Changes to a nanobody against a bacterial TRAM domain-containing protein

Target, a bacterial TRAM domain-containing protein: MLRAVPHSARHDLILTLKSTGLRESIRLVGQRIDAFAHLRKLMGQPIHTLTQGKENTVLGFDGPTVLVATAKAPWGEPVEVADVQAALDRLSAGEEVEVTVESLGHRSAFVGAMLAQVPGAVVSKTRPRKVRIA

Starting nanobody, numbered sequentially along the chain: QVQLVESGGGLVQAGGSLRLSCAASGLTVSSALLGWFRQAPGKEREFVAAINANGRTNYADSVKGRFTISRDNSKNTQYLQMNSLKPEDTAVYYCAAIKVLLTRGGLIGRYWGQGTQVTVSS

The two are predicted to dock like this:
């Protein structure tokens, strides 16, 4: 009998193998964090970016994008919700996600800040900043 | 249906003042992001000022210290007080709003007034 271990991004995952088990697929079964729901929960809250502490505020949604206000763009700049979703999926799968343009795209500071708002998220002290679920 | 109705534009002498008003219907100004934009002939529309639901304001560098955005929630109206006007401030001024539809998952609506002409003579 095999059990899927709930996704937790913990270093110390406990797997119970009853018989078998030869070669088996360990499925990291994390609850998918829905990017729309995550962003909706944060709407109107000033959230600071991880590296430079810049204030970003989720204003709301416009189709597939979320509108994000910054000091330089108080009327908001669009961010693809799919980019936030892809980053959340990586985090939920147990990846330690780097907060860089190479990893998260041109809105990496905002996306990284959104990852850090996930309950249980831990942010590295070193740079580039990295986010993982503890 | 949302309407934004502007008033208060006109001709003013350099150094003078004007107050623009923008009355809203179909949205509640206290819960919206409100703003003013302007467009001079041959130029792109540019941001002038914004006030968010929390009362926090932002201004373009070119108007900072001279212009003040405000709102009166009891009249459902936003204002742009323009002081120390310069010929460079001559433009069509547009009020704008972003309404968040919280009961529809946070979808936004964007709304614009018809524009009001401000002309600053030297």
């Amino acid at each position: 009998m095999l059990r899927a271990v709930p996704h937790s991004a913990r270093h110390d995952l406990i797997l119970t193998l009853k018989s078998t088990g030869l070669r088996e697929s360990i499925r990291l079964v994390g609850q998918r964090i829905d990017a729309f729901a995550h962003l909706r929960k944060l709407m109107g809250q000033p959230i600071h970016t991880l590296t430079q502490g810049k204030e970003n505020t989720v204003l709301g949604f416009d189709g597939p994008t979320v509108l994000v206000a910054t000091a330089k763009a108080p009327w908001g700049e669009p961010v693809e919700v799919a980019d936030v979703q892809a980053a959340l999926d990586r985090l939920s799968a147990g990846e330690e996600v780097e907060v860089t343009v190479e990893s998260l795209g041109h809105r990496s500071a905002f996306v990284g800040a959104m990852l850090a708002q996930v309950p249980g998220a831990v942010v590295s002290k070193t740079r580039p900043r990295k986010v993982r679920i503890a | 249906q949302v309407q934004l109705v502007e008033s208060g534009g006109g001709l003013v002498q350099a150094g003078g003042s004007l107050r623009l008003s923008c009355a809203a219907s179909g949205l509640t100004v206290s819960s919206a992001l409100l703003g003013w934009f302007r467009q001079a002939p041959g130029k792109e529309r540019e941001f002038v000022a914004a006030i968010n639901a929390n009362g926090r304001t932002n201004y373009a560098d070119s108007v900072k210290g001279r212009f003040t955005i405000s709102r009166d929630n009891s009249k459902n109206t936003q204002y742009l007080q323009m002081n120390s006007l310069k010929p460079e401030d001559t433009a069509v001024y547009y009020c704008a709003a972003i309404k968040v539809l919280l009961t529809r998952g946070g979808l936004i609506g964007r709304y614009w007034g018809q524009g009001t002409q401000v002309t600053v003579s030297s």

All structures and all effects of sequence changes came from computational predictions, not from measurements.

The first candidate carried A97V in the nanobody's CDR3, where the alanine only grazed target W75. The modelled interaction became much weaker, and the starting sequence remained the working design. The variant could not be placed reliably on the target, perhaps because a branched side chain disturbed the base of the loop.

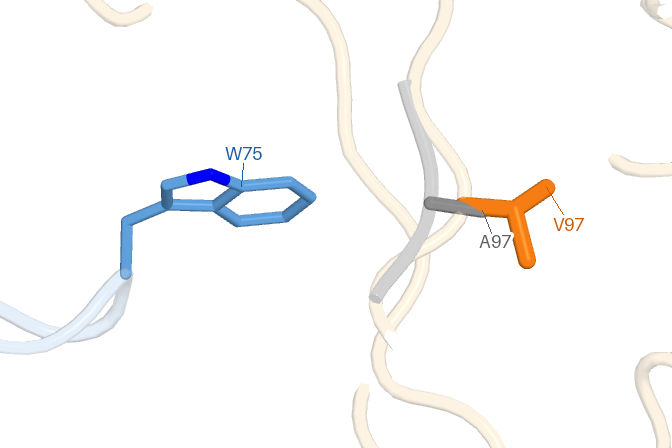
A97V laid onto the working design's pose near target W75, with the old side chain gray, the new one orange and the target's residues blue. Each close-up shows one of several predicted models, with close polar atoms joined by dashes; the text goes by what most predictions agree on, which may be fewer bonds.

Next door in CDR3, A96V replaced an alanine that rested against target W75. This change was predicted to destabilize the complex greatly and was dropped. No dependable binding arrangement emerged. Valine's extra methyl groups may have taken up space needed by the tryptophan ring.

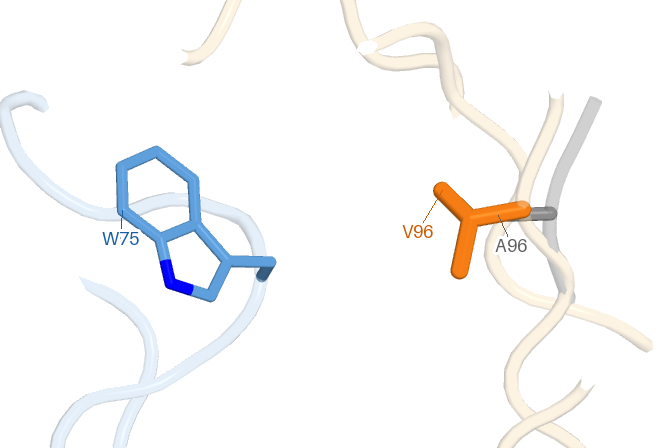
A96V beside target W75.

I108W changed a CDR3 isoleucine that lay against target G60, F61, D62 and L67 and shared a backbone hydrogen bond with F61. The modelled interaction weakened sharply, so isoleucine stayed. The nanobody's placement became uncertain; the bulky indole possibly did not fit where the two backbones came together.

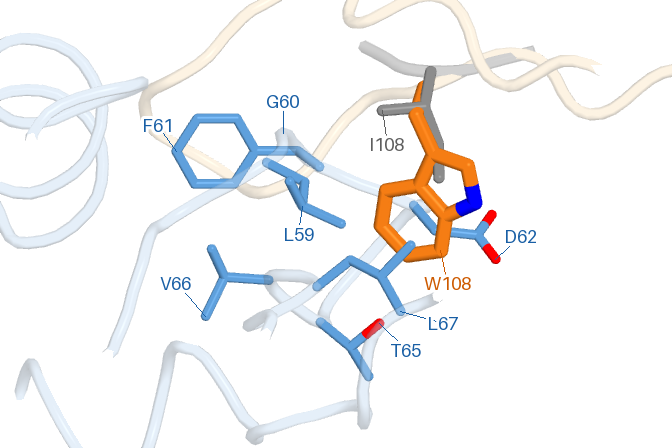
I108W laid onto the working design's pose, with target L59, G60, F61, D62 and L67 among the residues drawn.

I108D put aspartate in place of the same isoleucine, with its contacts to target G60 through D62 and L67. A large destabilization was predicted, and the change was discarded. Again there was no trustworthy pose. Aspartate would remove nonpolar surface and bring a negative charge near target D62, so the two replacements together suggested a need for a medium-sized hydrophobic residue.

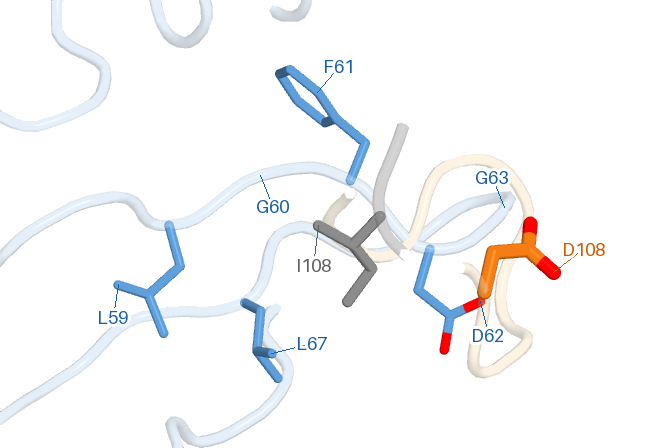
I108D laid onto the working design's pose, with target L59 through G63 and L67.

In CDR1, L33V shortened a leucine that leaned on target W75. The modelled interaction got weaker, and the working design kept leucine. Valine still touched W75 and also met target L59, so lost contacts did not explain the result. A shorter side chain branching near the backbone may have fitted this space less well.

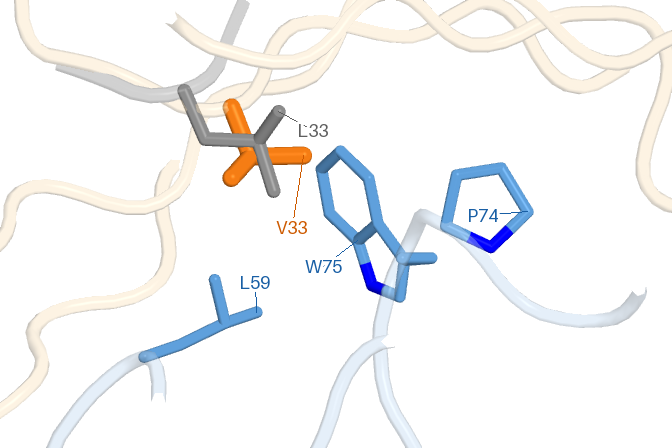
L33V with target L59, P74 and W75.

L107A trimmed a CDR3 leucine that sat against target F61. It was predicted to stabilize the complex and entered the working design. Alanine only brushed F61, and nanobody I108 also lost its packing against that residue. These losses did not account for the gain, though a smaller side chain might have let the loop settle with less strain.

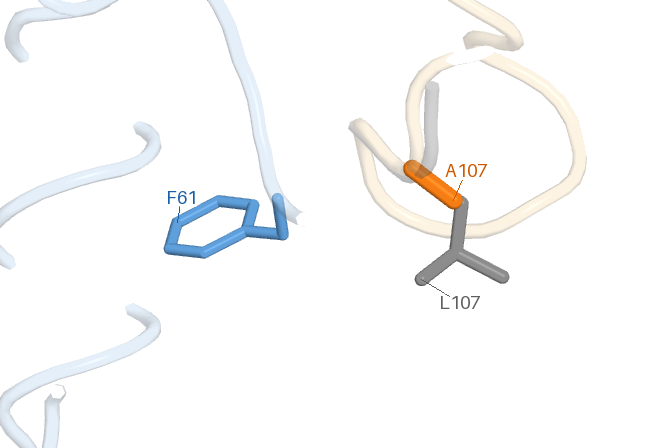
L107A beside target F61.

With L107A in place, I98K exchanged a CDR3 isoleucine in contact with target W75 for lysine. The result was a weaker modelled interaction, and the change was not kept. Lysine lay along W75 and hydrogen-bonded to its backbone, but the nanobody shifted. Its N54 gained a hydrogen bond to the backbone of target G44, its R56 met target P46, and its L101 formed a backbone hydrogen bond with target F61. Meanwhile, the backbone hydrogen bonds from nanobody G105 to target R40, and from nanobody G106 and I108 to F61, disappeared. The new contacts apparently did not make up for the original pairing.

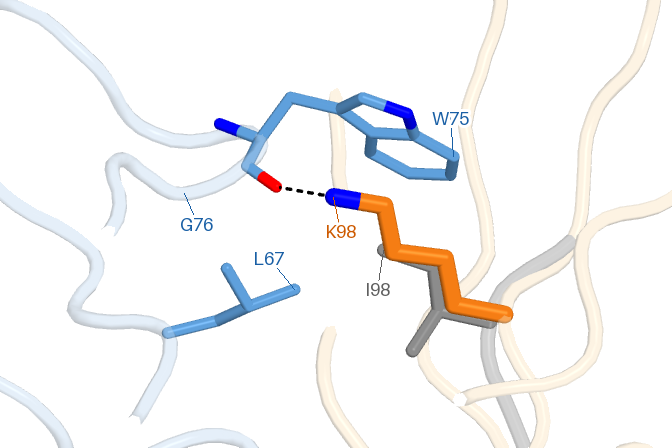
I98K with target L67, W75 and G76.

In CDR2, N58V replaced an asparagine resting against target P74. The complex was predicted to be much less stable, so the working design was unchanged. Valine also touched P74, leaving the contacts with little to say about the loss. Its short, branched shape may have suited the proline ring or the nanobody's own backbone poorly.

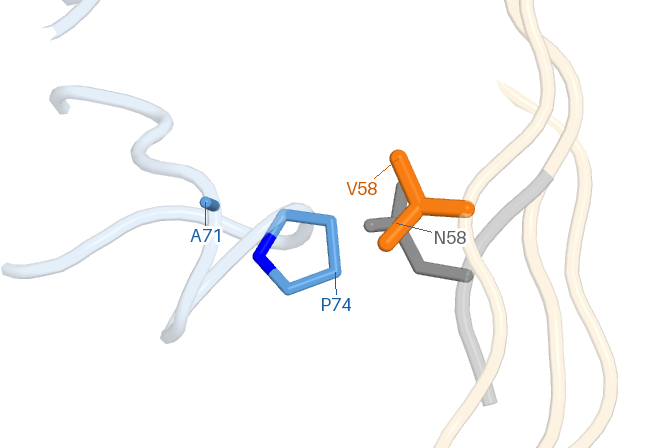
N58V with target A71 and P74.

V100L lengthened a CDR3 valine that touched target M43. The modelled interaction weakened, and valine was retained. Leucine met the same methionine and found no new partner, suggesting that the smaller residue already filled this nonpolar spot adequately.

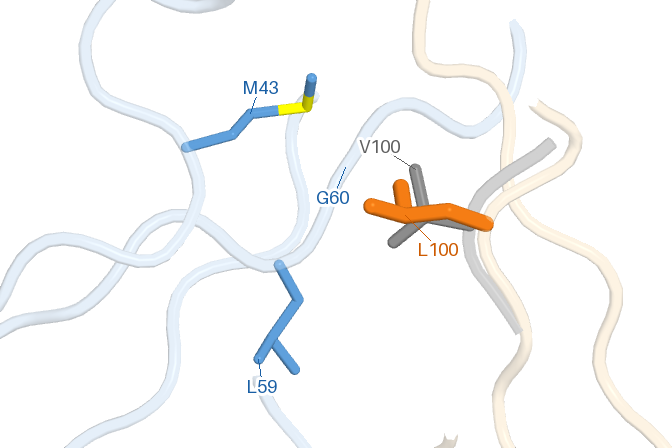
V100L with target M43, L59 and G60.

A96V was then tried in the L107A background, again replacing the CDR3 alanine that lay against target W75. It was predicted to destabilize the complex severely and was set aside. Valine made no consistent contact with the target, while nanobody F47 gained contact with W75 and nanobody A50 with target P74. This rearrangement fitted the idea that extra bulk at position 96 pushed the tryptophan out of its seat.

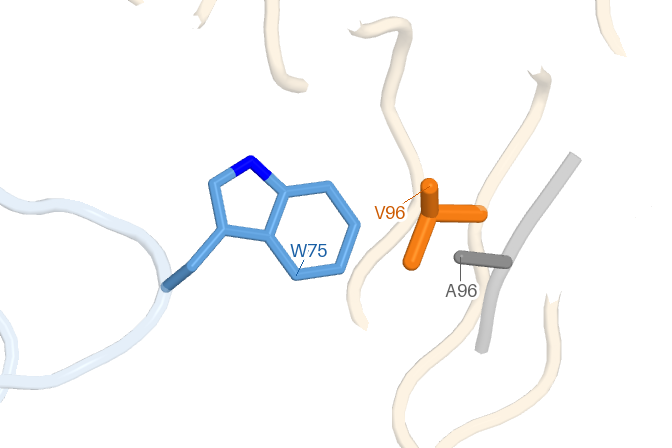
A96V shown with target W75.

A97Y introduced an aromatic ring at the CDR3 alanine that lightly touched target W75. The modelled interaction became far weaker, and alanine stayed. No reliable placement was found. Since valine had fared similarly, the base of CDR3 probably had little room for a larger side chain here.

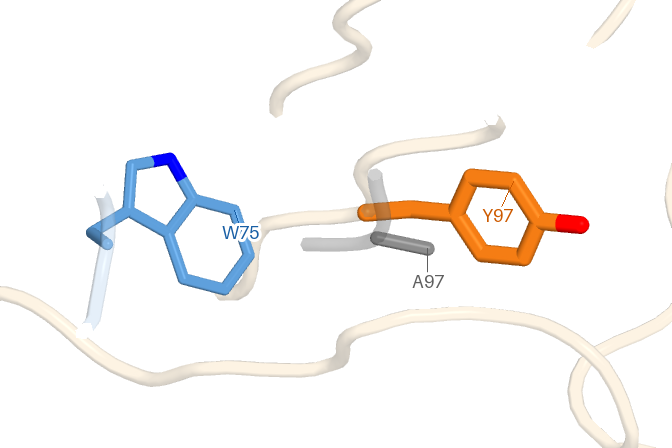
A97Y beside target W75.

N58Y returned to the CDR2 asparagine in contact with target P74. The modelled interaction got stronger, and N58Y joined L107A in the working design. Tyrosine kept P74 as its partner. Aromatic rings often stack well against proline, and that broad, flat face could explain why tyrosine helped where valine had not.

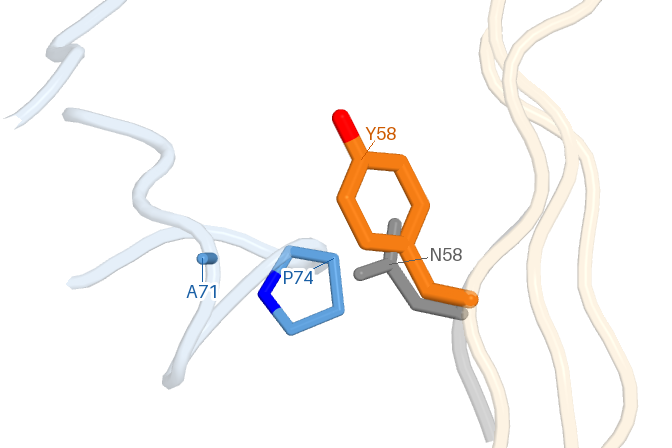
N58Y with target A71 and P74.

G35Q added a side chain to a CDR1 glycine that made only glancing contact with target W75. The prediction was a strongly destabilized complex, so glycine remained. The variant had no well-defined position on the target. The absence of a side chain at position 35 may have been what left room for the tryptophan.

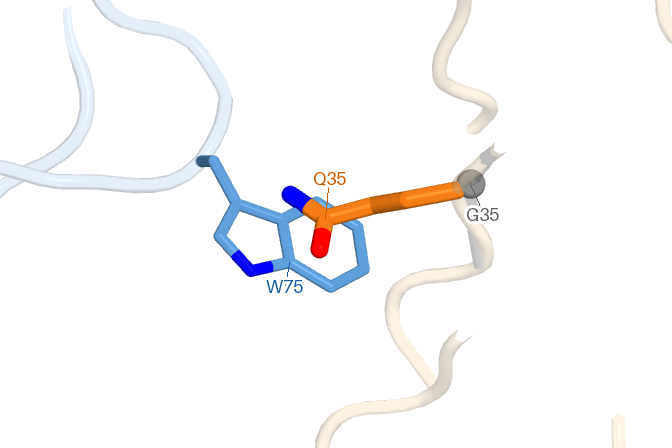
G35Q laid onto the working design's pose near target W75.

L34W enlarged the neighboring CDR1 leucine, which scarcely reached target W75. This made the modelled interaction much weaker and was not carried forward. The new tryptophan hardly touched W75 either, and nanobody I108 lost its contact with target D62. This position usually faces into the nanobody's core, so a large ring may have distorted the binding surface indirectly.

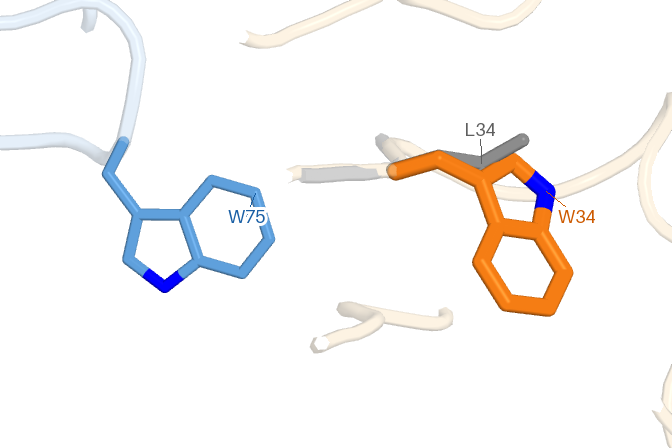
L34W beside target W75.

L33H placed histidine at the CDR1 leucine that lay against target W75. It was predicted to stabilize the complex and was added to the working design. Histidine settled against target L59 instead of W75 and hydrogen-bonded to the L59 backbone. Elsewhere, nanobody N54 gained a hydrogen bond to the backbone of target G44, and nanobody Y58 reached target T70. Valine had also touched L59 without benefit, so the gain plausibly came from histidine's ability to hydrogen-bond, along with the accompanying contacts.

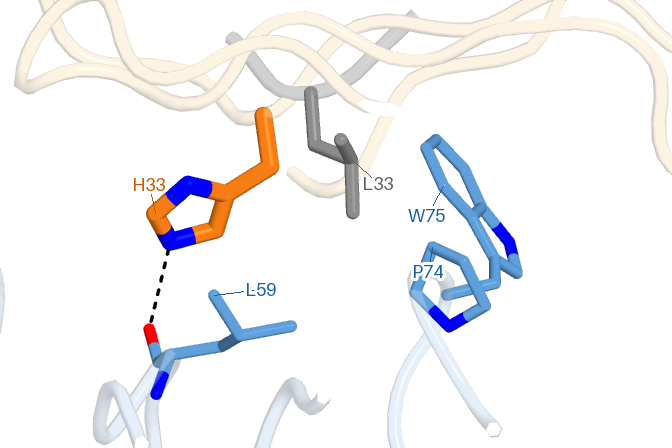
L33H with target L59, P74 and W75.

The best design overall carried L33H/N58Y/L107A: QVQLVESGGGLVQAGGSLRLSCAASGLTVSSAHLGWFRQAPGKEREFVAAINANGRTYYADSVKGRFTISRDNSKNTQYLQMNSLKPEDTAVYYCAAIKVLLTRGGAIGRYWGQGTQVTVSS

Its modelled interaction was much stronger than that of the starting nanobody, and its interface was predicted with confidence.

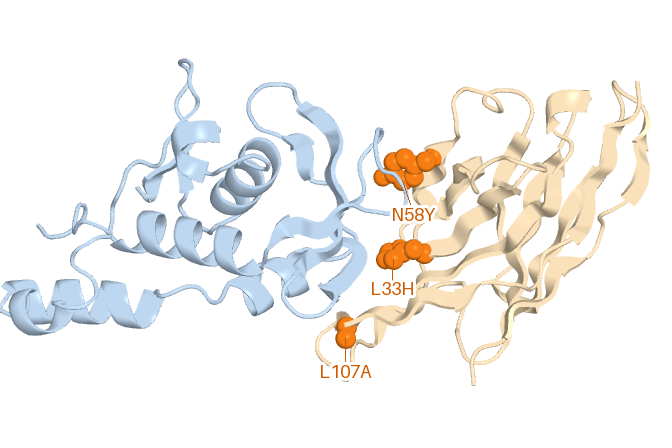
The whole final complex, with the target pale blue, the nanobody pale orange and the side chains of L33H/N58Y/L107A as orange spheres.

Taken together, the predictions favored a binder that cradled the target's P74 and W75 loop without crowding it. Nanobody F37, A50, A96 and I98 gave W75 a nonpolar seat, while F47 and an aromatic residue at position 58 met P74. In the final complex, that tyrosine also covered target T70 and A71. The nanobody did best with small residues at G35, A96 and A97, and with leucine rather than tryptophan at 34.

Along the target strand from L59 to D62, the predictions favored hydrogen bonds to the backbone: from nanobody H33 to L59, and from the main chain of nanobody G106 and I108 to F61. A medium-sized hydrophobic side chain suited position 108, and alanine was preferred to leucine at 107. Around these contacts, nanobody R56 and R110 formed salt bridges with target E55 and D62, and nanobody N54 and G105 hydrogen-bonded to target G44 and R40, although these nanobody positions were never varied. Valine at 100 served better than leucine against target M43.

The predictions argued against added bulk around target W75, tryptophan or aspartate at nanobody position 108, valine at 33 or 58, and lysine at 98, which gained contacts at the expense of CDR3's original backbone pairing with the target.